# Fitting a helical minibinder to Cas2

How does a small helical protein cover exposed hydrophobic side chains while satisfying the charges and backbone groups around them? That is the problem posed by our site on Cas2, a CRISPR-associated endoribonuclease from Bacillales, where strands, loops and helices mix greasy patches with acidic ones.

Here is the target: MRLIVMFDLPVQSSADQRNYRKFKKFLHINGYSMVQYSIYSKIVMNHSALQFQKKKLQVNLPTKGHITSLLVTEKQFANMEQHNRPVRQEEQIDTVERTIEL

And here is our starting binder: HHKAKIARRRARTRRKRMRAMELAKQLAKVANAGDDPAEFKRLLGQIIQLLRQLAKIVREMEADPHADPAGIQDTSQFIDSMGRFLRLIQEFAS

Co-folded model of the target and the binder:
Amino acid sequence: MRLIVMFDLPVQSSADQRNYRKFKKFLHINGYSMVQYSIYSKIVMNHSALQFQKKKLQVNLPTKGHITSLLVTEKQFANMEQHNRPVRQEEQIDTVERTIEL
Amino acid sequence: HHKAKIARRRARTRRKRMRAMELAKQLAKVANAGDDPAEFKRLLGQIIQLLRQLAKIVREMEADPHADPAGIQDTSQFIDSMGRFLRLIQEFAS
Repeated sequence: MRLIVMFDLPVQSSADQRNYRKFKKFLHINGYSMVQYSIYSKIVMNHSALQFQKKKLQVNLPTKGHITSLLVTEKQFANMEQHNRPVRQEEQIDTVERTIEL
Repeated sequence: HHKAKIARRRARTRRKRMRAMELAKQLAKVANAGDDPAEFKRLLGQIIQLLRQLAKIVREMEADPHADPAGIQDTSQFIDSMGRFLRLIQEFAS
């Protein structure tokens, strides 16, 4: 199983940038790999490890930060990596909207 | 005053980003449960609307002669990252 994490942190002030770098270092030390900007992944072996990681993420998140996560299978993650490609902002929104058609 | 204008737009984008993150949490829970496709679609539509509103604000910032490159960068990176995260959730739910 793989935990996918997205966070939103401020980066305007020098203090914010320092907190951002500290949080990224925390993610690397804890075995997270960058999928793309603000999205990281980590392999988790069981439910206890998942809950421990979620708690650890929340404790280490800077006060102004926000985080959300999704647990996926390795097959789902591998399938996503094969279809991933750079897109423009408008194309990104249109692609997601197309998949919610009735 | 242009500093106050920049501050108001940054506050607008921050509120919309916070709302999108909260809705994404709810969307991930609904996707994991897998038993409410109508709620999934409703939540996803609300996030997409927020992303379109954010994209409009980015275009407003880009057109403004009083530059806010940090605000443009923050908002654009959020839209890109949220869009990719939503595609992951959709692939999981399908």

Every structure and outcome we discuss comes from computation, with none measured by experiment. Each design makes its substitutions in the best binder so far, which we call the template.

## 1. Arg10Leu + Arg17His

Predicted binding after Arg10Leu + Arg17His deteriorates sharply. In the binder's first helix, Arg10 rests against target Gln12, and Arg17 forms a salt bridge with target Asp8. The variant cannot be placed reliably. Losing that bridge is a plausible cause, but we cannot separate the substitutions, and both arginines stay.

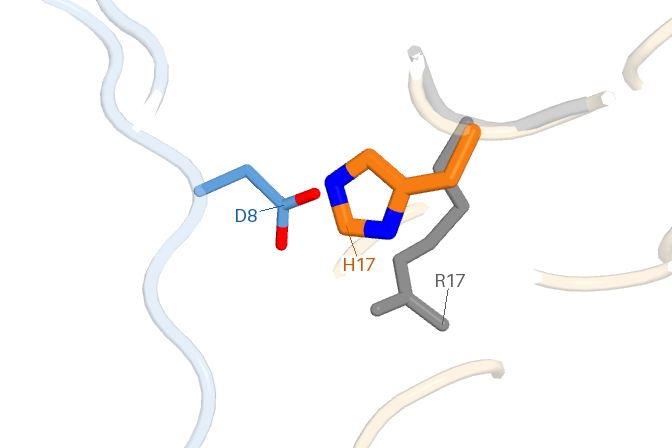
Arg17His laid onto the template's pose near target Asp8, with the old side chain gray, the new one orange and the target blue. These views use one predicted model apiece and draw its polar contacts as dashes; the description keeps to bonds found in a majority of the models.

## 2. Phe85Tyr

Per the model, binding after Phe85Tyr moves downward. Phe85, in the binder's third helix, lies across target strand residues Ile4, Met6, Thr68, Ser69 and Leu70. Tyrosine yields no dependable structure, so we can only infer that its hydroxyl is costly to bury there. We keep phenylalanine.

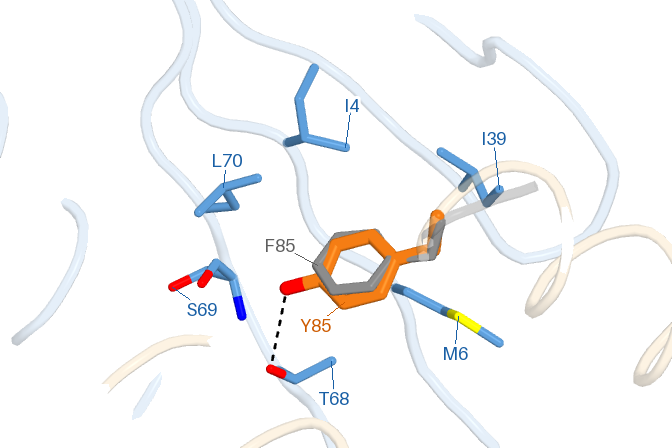
Phe85Tyr among target Ile4, Met6, Thr68 and Leu70.

## 3. Arg84Leu + Leu88Lys

In simulations, Arg84Leu + Leu88Lys binds far less favorably than the template. On the third helix, Arg84 hydrogen-bonds to the target's Gln36, Asn84 and Arg85 backbone, while Leu88 touches target Met80. The variant's placement is uncertain. Removing hydrogen bonds or putting charge beside methionine could each hurt, and we take neither forward.

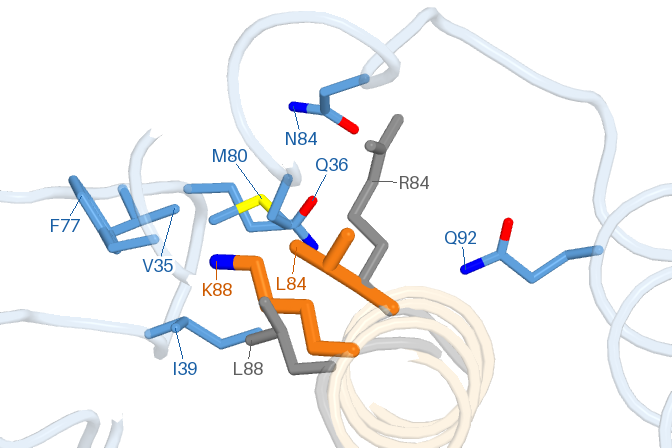
Arg84Leu + Leu88Lys laid onto the template's pose near target Gln36, Met80 and Asn84.

## 4. Arg84Tyr

According to the prediction, Arg84Tyr makes the binder far better at holding the target. Arginine's hydrogen bonds give way to a ring nestled among target Val35, Gln36, Ile39, Met80 and Asn84, with a hydrogen bond to Glu81. This pocket seems to suit a broad nonpolar surface with a polar tip. The design becomes our template.

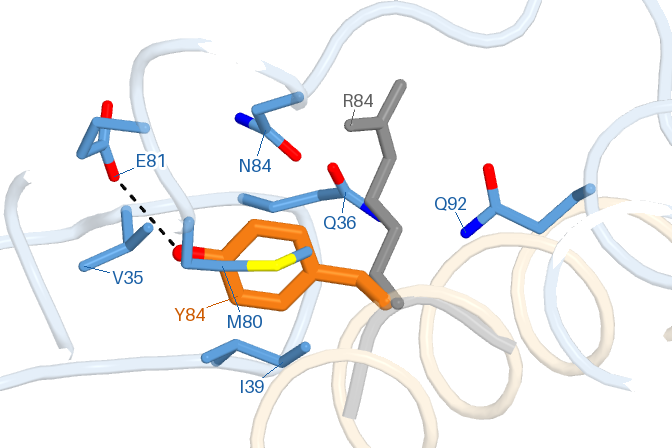
Arg84Tyr among target Val35, Gln36, Ile39, Met80 and Glu81.

## 5. Leu88His

With Leu88His in place, the binder is expected to bind far more loosely. In the template, Leu88 meets target Ile4, Val72 and Met80, all hydrophobic. Histidine gives no trustworthy complex. Polarity probably suits this patch poorly, which would also fit the earlier lysine, so leucine stays.

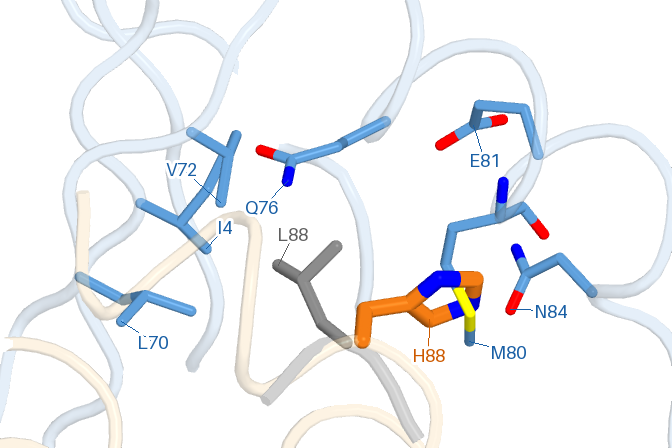
Leu88His laid onto the template's pose near target Ile4, Val72 and Met80.

## 6. Met18Asp

Computed binding after Met18Asp improves. Methionine, on the first helix, simply leans on target His66; aspartate keeps that contact and adds a hydrogen bond. Binder Arg14 also gains a salt bridge to target Asp8. Together these may outweigh the repulsion between the new carboxylate and that same Asp8. We carry Asp18 forward.

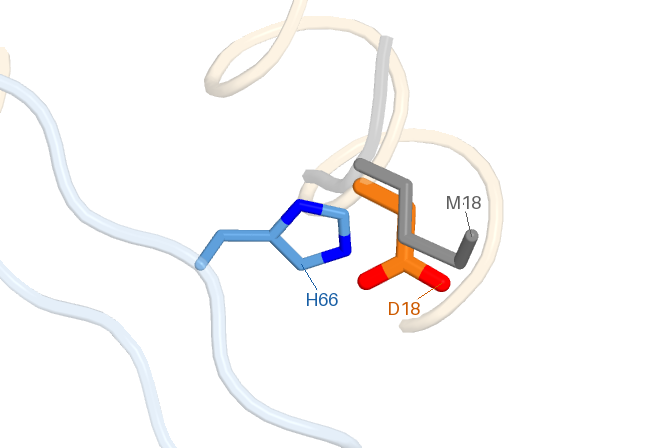
Met18Asp beside target His66.

## 7. Gln90Tyr + Phe92Trp

Modelled binding after Gln90Tyr + Phe92Trp moves downward. Near the third helix's end, Gln90 hydrogen-bonds to the target's Val96 backbone and touches Thr99, whereas tyrosine finds no lasting partner. Tryptophan still meets target Leu70 and Val72, but trades a backbone hydrogen bond to Gln76 for packing. Either change could be responsible, and the template stands.

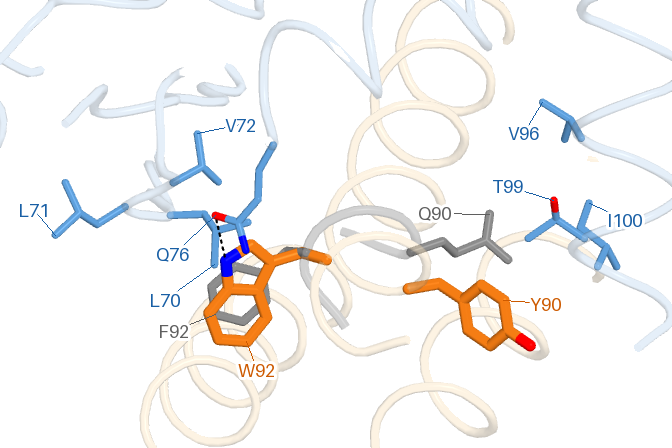
Gln90Tyr + Phe92Trp with target Leu70, Val72, Gln76, Val96 and Thr99.

## 8. Tyr84Asp

In the simulated complex, Tyr84Asp binds far less favorably than the template. Aspartate hydrogen-bonds to target Gln36 and Gln92, but gives up the ring's contacts with Val35, Ile39 and Met80. As with arginine, polar contacts apparently cannot match filling this pocket. We keep tyrosine.

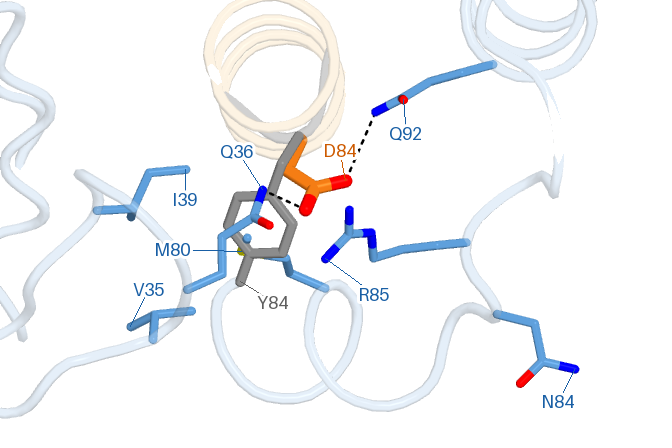
Tyr84Asp among target Val35, Gln36, Ile39, Met80 and Gln92.

## 9. Ile48Ala

The prediction leaves Ile48Ala about as good at holding the target as the template. Ile48, on the second helix, touches target Val96, Glu97 and Ile100, while alanine makes no steady contact. Other contacts come and go without clearly explaining this tolerance. With nothing gained, isoleucine stays.

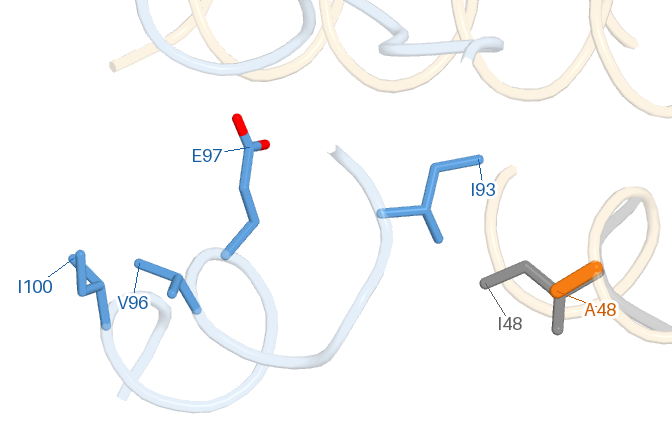
Ile48Ala facing target Ile93, Val96, Glu97 and Ile100.

## 10. Met21Ile

With Met21Ile, the binder is predicted to bind far more loosely. From the first helix, methionine reaches target Met6, Phe7, Asp8, His66 and Ile67; isoleucine retains only Asp8 and His66. Both side chains are hydrophobic, so the likely difference is shape, with the shorter, branched one lacking reach. We retain methionine.

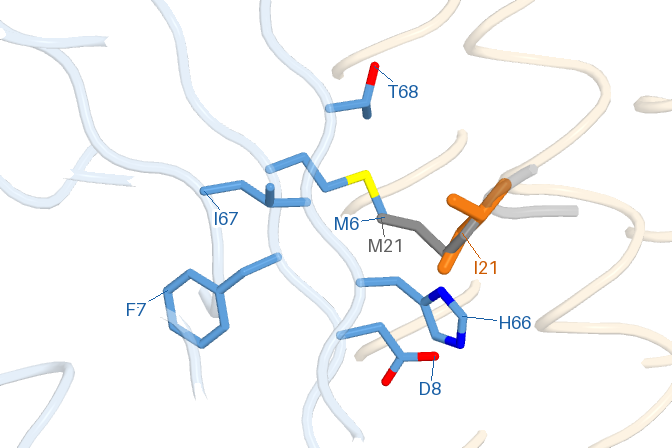
Met21Ile against target Met6, Phe7, Asp8, His66 and Ile67.

## 11. Ser81Val

Predicted binding after Ser81Val deteriorates. On the third helix, serine touches target Ile39 and hydrogen-bonds to the Tyr37 backbone. Valine loses that bond and presses against target Met6, Tyr37, Ser38 and Ile39, while the binder's second helix sheds some packing. Either added bulk or the missing hydroxyl might matter. Serine stays.

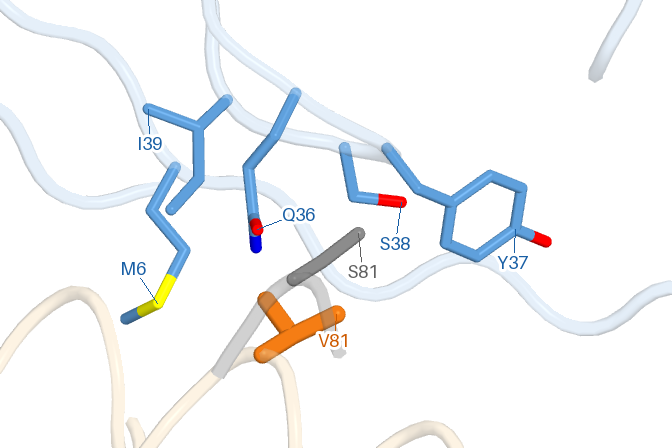
Ser81Val beside target Met6, Tyr37, Ser38 and Ile39.

## 12. Lys25Ser + Phe92Val

Per the model, binding after Lys25Ser + Phe92Val moves upward. On the first helix, lysine only grazes target Ile67 and Thr68, whereas serine hydrogen-bonds to Thr68. Valine preserves packing with target Leu70 and Val72, though the bond to Gln76 goes, and binder Asn32 now reaches the target's Leu71 backbone. Smaller side chains may allow a closer fit, but neither earns the credit alone. Both enter the template.

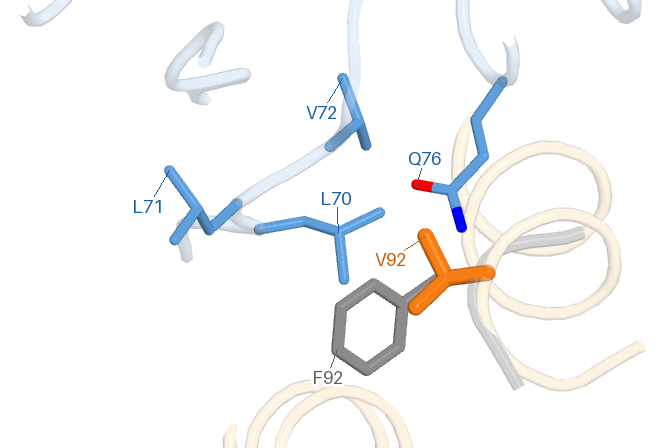
Phe92Val beside target Leu70, Leu71, Val72 and Gln76.

## 13. Gln77Asn + Gln90Leu

In simulations, Gln77Asn + Gln90Leu binds about as favorably as the template. On the third helix, asparagine settles against target Tyr37, which glutamine only brushes. Leucine lies against target Val96 and Thr99, giving up hydrogen bonds to both. Packing may offset the lost bonds, and the template is unchanged.

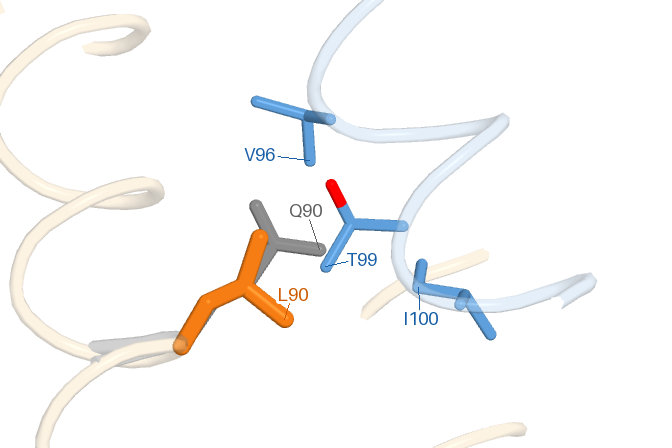
Gln90Leu near target Val96, Thr99 and Ile100.

## 14. Ile79Ser

According to the prediction, Ile79Ser makes the binder no better or worse at holding the target. This third-helix isoleucine touches target Gln89, and serine has no consistent partner. Salt bridges from the second helix to target Glu90 and Asp94 also lapse, so the contacts do not explain the tie. We stay with isoleucine.

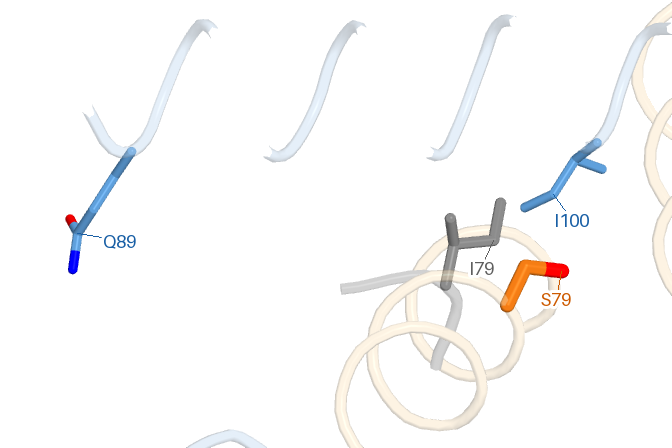
Ile79Ser with target Gln89 and Ile100.

## 15. Leu86Arg

With Leu86Arg, the binder is expected to bind much as before. On the third helix, leucine's contact with target Val96 gives way to a salt bridge with target Glu91 and a hydrogen bond to the Leu102 backbone. The binder shifts, and gains and losses seem to cancel. Leucine remains.

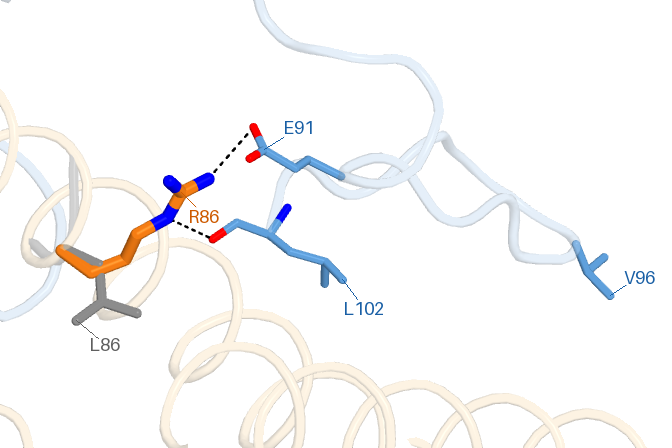
Leu86Arg near target Glu91, Val96 and Leu102.

## 16. Ser81Ala

Computed binding after Ser81Ala remains comparable. Alanine still touches target Met6 and Ile39 but lacks the hydrogen bond to Tyr37. Recall that valine also loses this bond and fares worse, which suggests that small size matters more here than the hydroxyl. The template keeps serine.

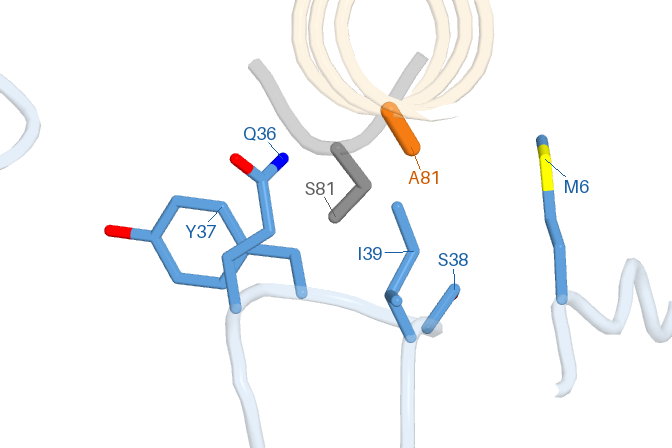
Ser81Ala beside target Met6, Tyr37 and Ile39.

## 17. Gln77Met

Modelled binding after Gln77Met moves neither up nor down. Methionine rests on target Tyr37, where glutamine makes only glancing contact. As in the design with asparagine, closer contact with this loop residue appears to add little, so glutamine stays.

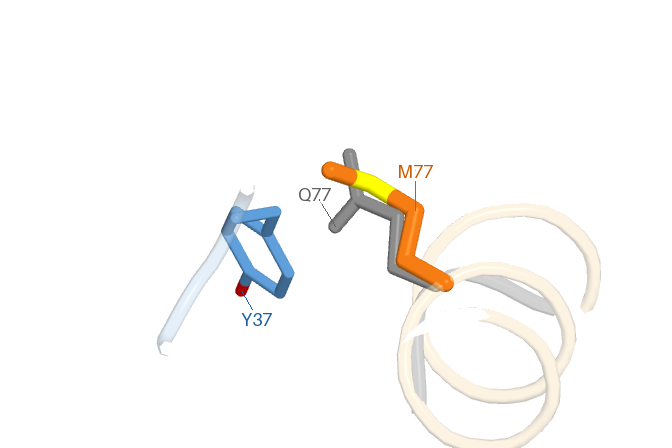
Gln77Met beside target Tyr37.

## What Cas2 wants from a binder

The best overall is design 12, which carries Met18Asp + Lys25Ser + Arg84Tyr + Phe92Val and is predicted to bind far better than the start.

Here is its sequence: HHKAKIARRRARTRRKRDRAMELASQLAKVANAGDDPAEFKRLLGQIIQLLRQLAKIVREMEADPHADPAGIQDTSQFIDSMGYFLRLIQEVAS

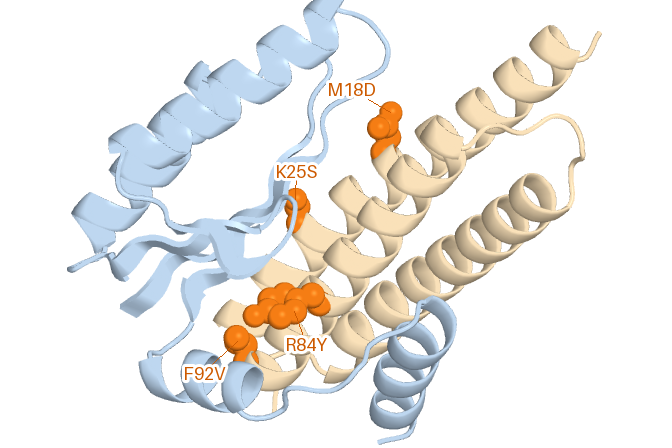
The whole final complex, with the target pale blue, the binder pale orange and the side chains that differ from the start as orange spheres.

The predictions favor a third helix anchored by tyrosine at 84, phenylalanine at 85 and leucine at 88, covering target Ile4, Met6, Ile39 and Met80, with a small residue at binder position 81. On the first helix, they favor methionine's reach at 21 and aspartate at 18 to partner target His66, probably helped by arginines facing target Asp8. Serine at 25 and valine at 92 are supported only as a pair.

Binder positions 48, 77, 79 and 86 tolerate the substitutions tried. What the predictions advise against is added polarity at 85 or 88, branching at 21 or 81, and giving up the aromatic ring at 84.